# Designing an antibody Fv against ribosomal protein uS17

The target is the bacterial small ribosomal subunit protein uS17.

Target sequence: MTEATEVNVTESTAPAPKEKSVQKRRRGYVVSDKMDKTIVVEVEDRKSHSLYGKIVRSTKRVKAHDEDNTAGVGDLVLIEETRPLSKDKHFRLVEIVEKAR

Starting Fv, numbered sequentially along each chain: VH: DVQLQESGPSLVKPSQTLSLTCSVTGDSITDDFWSWIRKFPGNRLEYMGYVDLDGDTDYNPSLKSRISITRDTSKNQYYLDLNSVTTEDTATYYCANGSQEYWGQGTLVTVSA VL: DIVLTQSPATLSVTPGNSVSLSCRASQSVRNVLHWYQQKSHESPRLLIKYASVLQSGIPSRFSGSGSGTDFTLSINSVETEDFGMYFCQQTLSSPYTFGGGTKLEIK

Structure prediction before any mutation:
């Protein structure tokens, strides 16, 4: 029986957040929550750049980290760009703006 | 703009495999989910399944033993294989992106001896 | 499977009048219900996502409402180009399912 676990409270600090430049935030609907700690969010690109009169609309799906599995399909969420958390996951969940009813 | 186009045979014999190709232009297939949907005679629509951003799939349980959806990112194409077809598989087959905002034109596939 | 029941099956209307199309789910789909239009010889066209979000390029005479099990697509002042089939779809849970459709036709 190995009971006497050393309580090694070492430096638990993740690297201190350095001063941030502008982080991209996106709003969109959750379209999949099947993966552990990962949601798929459907976001619309802004169409602010067409000088030629053509409306450029792009709907993209991105993966976002949801540490506590709190968001579900149909929720309107706010996500924020992060450093890659995996090969395809570059966002994290910031908040659920509106729960699906 | 994103465009999708189905291609493949219009006639398949019973017990054979129905194989269709969806060619995608205007977007990379690695940036979205990609789905197959079919419409039977009589206007009944059936969602068949999708391939996700990672190449993983989700299939309609009614088809799961017979269906395969795959992709080739170098050709920007994805595929439907439906095994062991019967006349009940006669339908118009559509490819569509994950949001179902963009659809192909549809291709009628008839299963007949 | 979640069954979506659309009513009426056929709706005849004189252009200029307003109509409402119903979609009822066998269990709650929250807001995760979408509406499509399909005209003869065309692919489906996405009109409304998440019960009420009008898609880009869709005329403002189209609107959607409802949540849970009861959903409505409304068309104010129907125009001749609006005639065709209308389908609802849920994508809350697999397998995703469609309603049987409502045919909107000229009276």

All structures and outcomes here come from a prediction model rather than from measurement, so real binding may differ.

## The light chain loops and CDR-H1

Round 1 combines VL S28E, V32W and S94Q, and predicted affinity is far lower than at the start. Only VL V32 had a steady contact, against target V73. Tryptophan may be too bulky there, but the model cannot place this variant reliably, so the cause is uncertain.

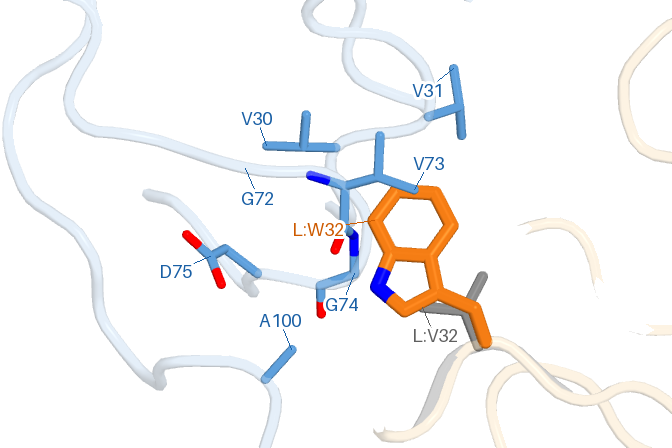
VL V32W overlaid on the earlier pose near target V73 and G74, with the old side chain gray, the new one orange and the target blue. These views use one predicted model apiece and draw its polar contacts as dashes; the text follows the consensus of the predictions, so the two can differ.

Round 2 tries VH D27K with VL S28G and Y50H. It comes out far behind in the prediction, with no dependable pose. VH D27 had formed a salt bridge with target K60, which a lysine would be expected to repel. Histidine also offers less surface than VL Y50, which lay against target Y29 and G74.

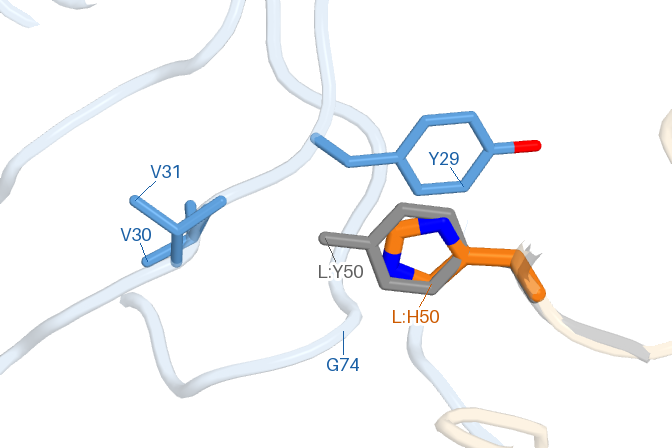
VL Y50H overlaid on the earlier pose beside target Y29 and G74.

In round 3, VH F33Y with VL N31F and L92F underperforms in silico. VH Y33 still rests on target V40 and R61, and VL F92 on target V73. VL F31 keeps its contact with target A100, but cannot make asparagine's hydrogen bond to the backbone of target G74. That loss may contribute, along with contacts lost elsewhere to target K63 and G74, despite new backbone hydrogen bonds from VH.

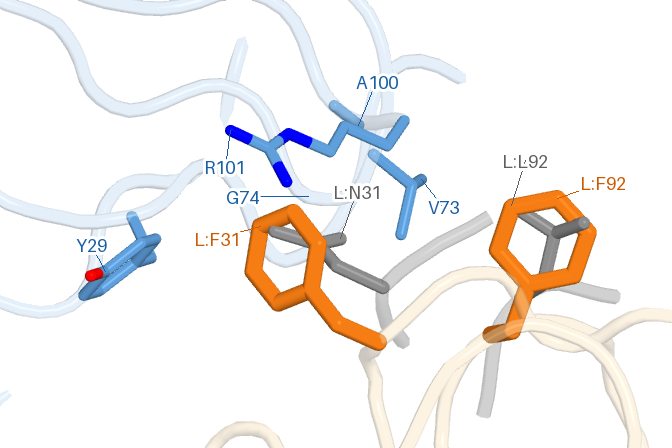
VL N31F and L92F near target V73, G74 and A100.

## The heavy chain around target K60 and R61

Round 4 makes VH D27G, D32N and G98P, which together are predicted to weaken binding greatly. No clear pose emerges. The set removes two negative charges near target K60 and R61, including the salt bridge from VH D27. Proline could also distort the backbone at VH 98, which had hydrogen bonded to target R61.

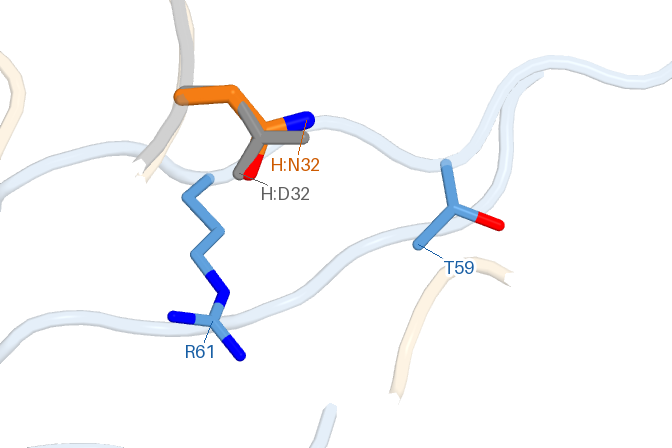
VH D32N overlaid on the earlier pose near target T59 and R61.

Round 5, with VH D27Y, VH F33I and VL V53T, is far inferior by the score. Again the acid paired with target K60 is gone. Isoleucine replaces the flat ring that covered target V40 and R61, and threonine adds polarity beside target Y29. Without a trustworthy pose, these effects cannot be separated.

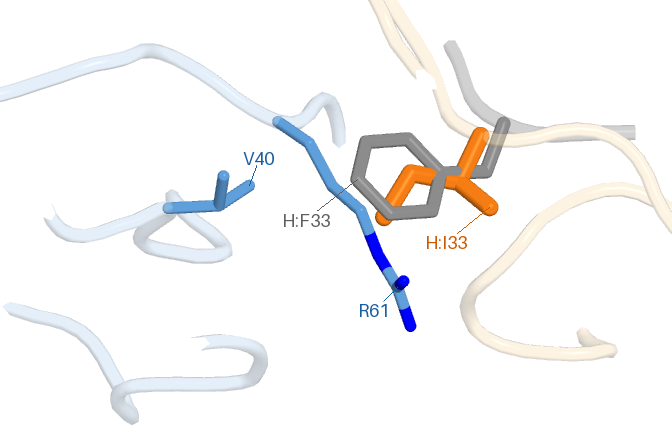
VH F33I beside target V40 and R61.

Round 6 brings VH F33D, VH S99G and VL R30K, and the variant outperforms the start in silico. VH D33 gives up contact with target V40, but stays against target R61 and adds a salt bridge to it. VH D31 also gains a hydrogen bond with R61, backbone to backbone. VH G99 only grazes the target, as serine did, and VL K30 keeps arginine's contacts with target A100 and R101.

The new charge pair is a plausible source of the gain, though it is not tested alone. All three substitutions carry forward as the running best.

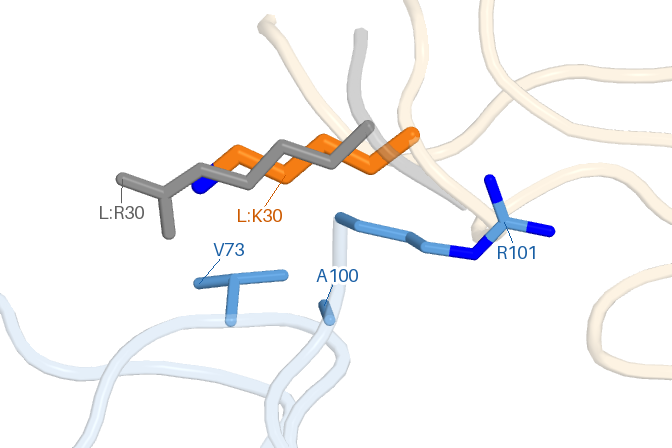
VL R30K beside target A100 and R101.

Round 7 applies VH D31T, VH D33F and VL N31D. Predicted affinity falls far below that of the running best, and the pose becomes uncertain. Restoring phenylalanine removes the new salt bridge to target R61, while threonine takes away an acid beside target K60. VL D31 lacks the amide donor that probably bonded to the backbone of target G74.

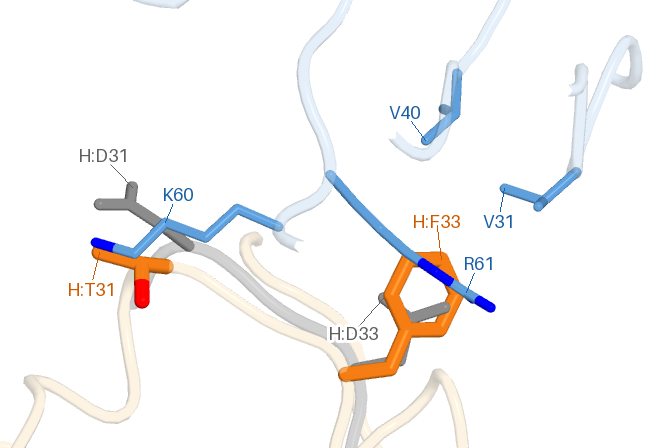
VH D33F and D31T overlaid on the earlier pose near target V40, K60 and R61.

## CDR-H2, CDR-H3 and the flanking contacts

With VH G98N, VH Y102N and VL K30E, round 8 lands far behind in the prediction and yields no reliable placement. A side chain at VH 98 might crowd the backbone hydrogen bond to target R61. VH 102 loses the ring that lay on target S58, and the charge beside target A100 and R101 is reversed.

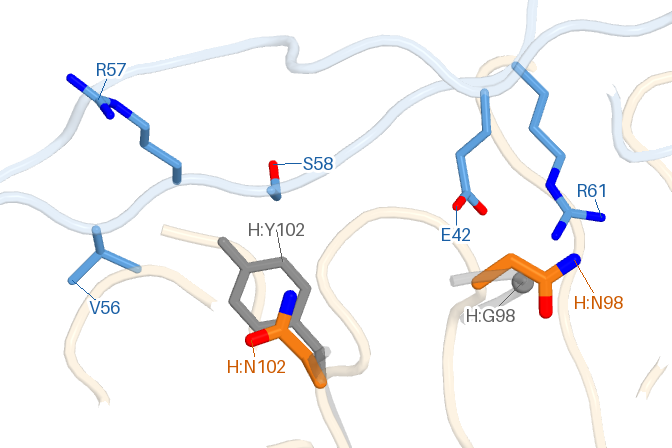
VH G98N and Y102N overlaid on the earlier pose near target S58 and R61.

Round 9 introduces VH Y50S, L53I and Y102L, and is superior by the score. VH Y50 had only brushed target K34, and serine makes no steady contact. VH I53 stays against target K63 but no longer rests on target R61, while VH L102 takes over tyrosine's contact with target S58. VL V53 also loosens from target Y29. These contacts do not explain the improvement, but they suggest that neither tyrosine is essential. This variant becomes the running best.

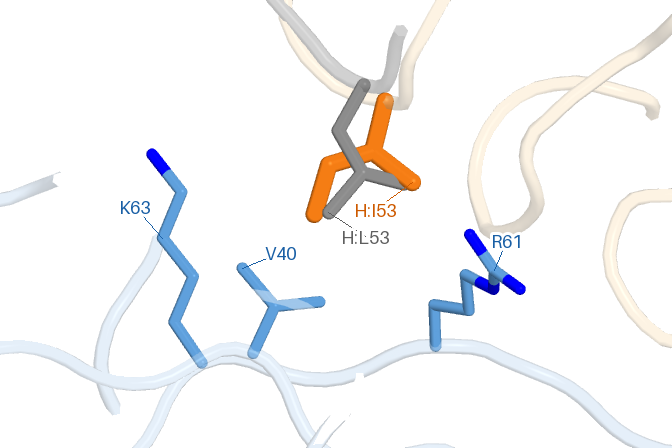
VH L53I near target V40, R61 and K63.

Round 10 pairs VH D33L with VL K30H and Y50D, and is predicted to weaken binding sharply. The model settles on no pose. Leucine cannot form the salt bridge to target R61, histidine shortens the side chain lying along target A100 and R101, and aspartate is probably a poor partner for the ring of target Y29.

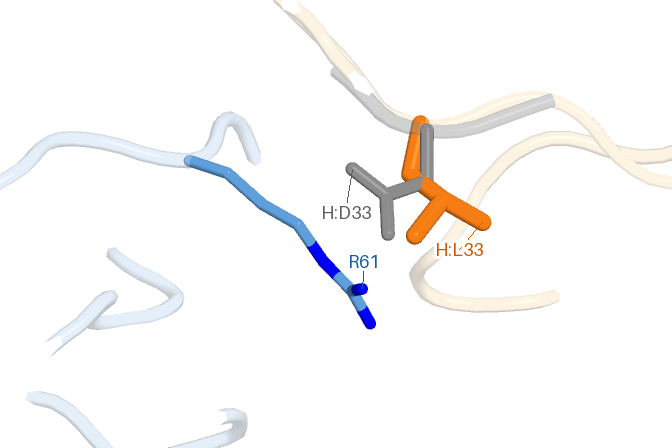
VH D33L overlaid on the earlier pose beside target R61.

## The acidic residues of the heavy chain

In round 11, VH D32S, D33L and L102I leave predicted affinity much lower. In the running best, VH D32 and D33 both form salt bridges with target R61. Now VH S32 hardly reaches it and VH L33 only leans on it, while VH G98 loses its hydrogen bond there. VH I102 keeps the contact with target S58. A new salt bridge from VH D52 to target R61 apparently does not compensate, which suggests that the placement of the acids matters.

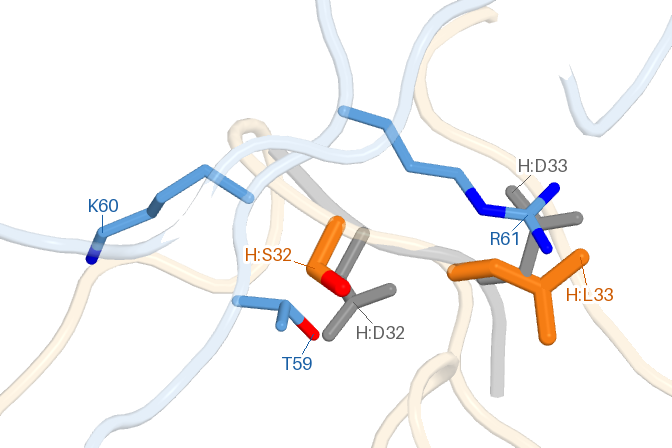
VH D32S and D33L near target T59, K60 and R61.

Round 12 tests VH D27A, VH N97Q and VL L92M, and comes out behind in the prediction. VH Q97 still skims target T59, and VL M92 still sits on target V73. Alanine at VH 27 loses both the salt bridge to target K60 and an unfavorable approach to target D45. The bridge may be worth more than the repulsion costs, although VH E101 also slips off target S58.

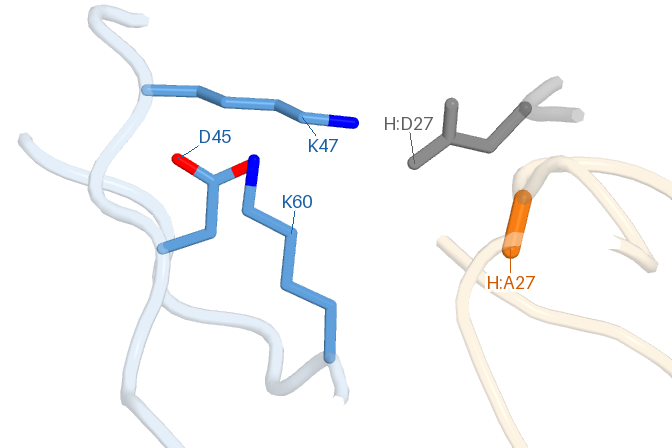
VH D27A near target D45, K47 and K60.

Round 13 uses VH D31W, VH D54H and VL N31H, and underperforms in silico by a wide margin. VH W31 keeps the backbone hydrogen bond with target R61 but loses contact with target K60. VH H54 touches target K63 without aspartate's salt bridge. VL H31 preserves the hydrogen bond to target G74, so the two missing acids are the likelier explanation.

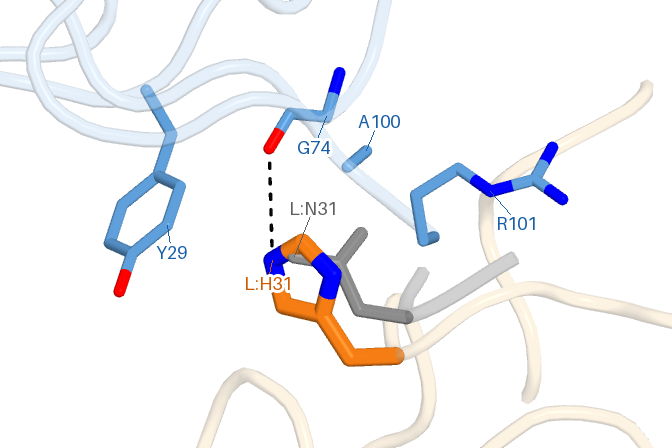
VL N31H near target Y29, G74 and A100.

## The Y29 patch and the R61 site

Round 14 consists of VL K30E, Y50G and V53I. It is far inferior by the score, and its pose is unresolved. Glycine removes the whole side chain that lay on target Y29, a gap that isoleucine at the peripheral VL 53 seems unlikely to fill. The charge reversal beside target A100 and R101 may also contribute.

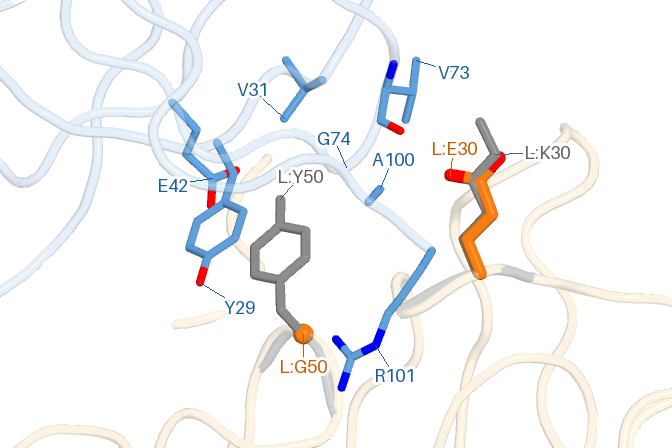
VL Y50G and K30E overlaid on the earlier pose near target Y29, A100 and R101.

For round 15, VH I53Q, VH N97S and VL Y50L give a much lower predicted affinity. VL L50 still meets target Y29, but the binder shifts. VH Q53 trades contact with target K63 for a hydrogen bond to the backbone of target R61, and VH S97 grazes target R57 instead of T59. VH D27 and D32 form salt bridges with R57, while VH D31 loses its backbone bond and VH D33 its close packing with R61. The new arrangement appears to be a poor exchange.

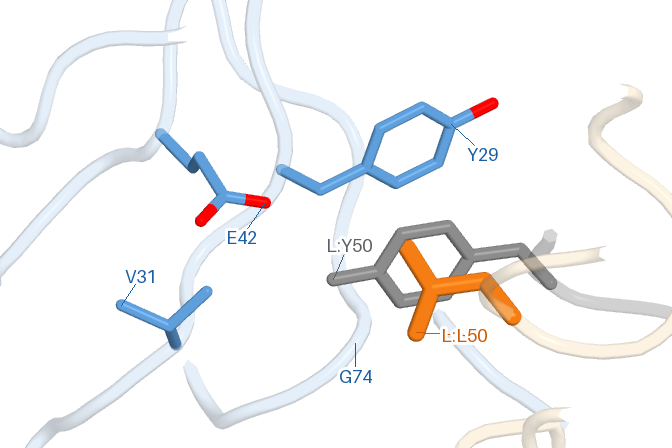
VL Y50L near target Y29 and G74.

Round 16 makes VH D33Y, VH L102Y and VL L92F, and is predicted to weaken binding substantially. VH Y102 and VL F92 keep their contacts with target S58 and V73. VH Y33 covers target V40 and R61, but the salt bridges to R61 from VH 32 and 33 disappear, as does the backbone bond from VH D31. Extra hydrophobic contact seems not to replace this polar network.

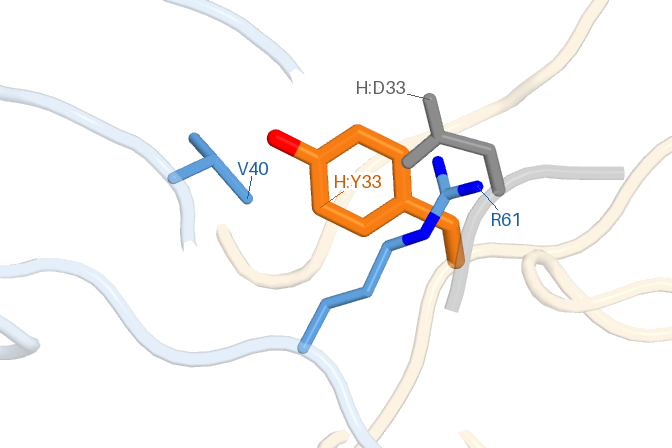
VH D33Y beside target V40 and R61.

## What uS17 wants from a binder

The best design is the one from round 9, which comes out far ahead of the start in the prediction and has a confidently modelled interface. It carries VH F33D, Y50S, L53I, S99G and Y102L, plus VL R30K.

Its sequence: VH: DVQLQESGPSLVKPSQTLSLTCSVTGDSITDDDWSWIRKFPGNRLEYMGSVDIDGDTDYNPSLKSRISITRDTSKNQYYLDLNSVTTEDTATYYCANGGQELWGQGTLVTVSA VL: DIVLTQSPATLSVTPGNSVSLSCRASQSVKNVLHWYQQKSHESPRLLIKYASVLQSGIPSRFSGSGSGTDFTLSINSVETEDFGMYFCQQTLSSPYTFGGGTKLEIK

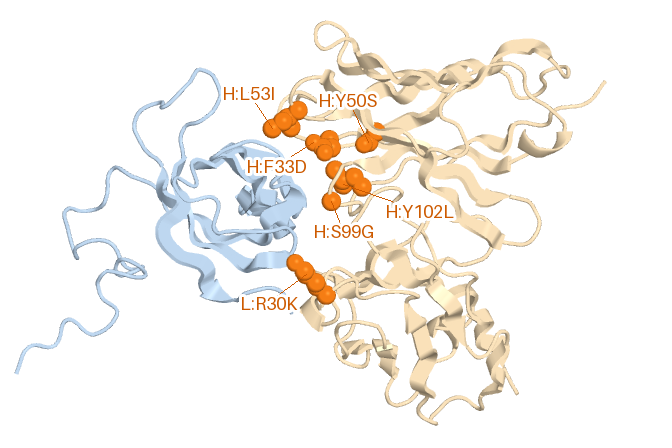
The whole final complex, with the target pale blue, the binder pale orange and the side chains that differ from the start as orange spheres.

Because every round changes three residues, the preferences at single positions are inferences. Above all, the predictions favor acids facing the target's basic residues: VH D27 for K60, VH D32 and D33 for R61, and VH D54 for K63. VH D31 and G98 add backbone hydrogen bonds to target R61. Around this core, VH E101 hydrogen bonds to target T59, and aliphatic side chains at VH 53 and 102 suit target K63 and S58.

On the light chain, the predictions favor an aromatic VL Y50 against target Y29, a hydrogen bond donor at VL 31 for the backbone of target G74, and leucine at VL 92 on target V73. VL K30 lies along target A100 and R101, and VL K49 pairs with target E42.

The changes to avoid, going by the predictions, are removing the CDR-H1 acids, replacing the glycine at VH 98, shrinking VL Y50 and putting an acid at VL 30.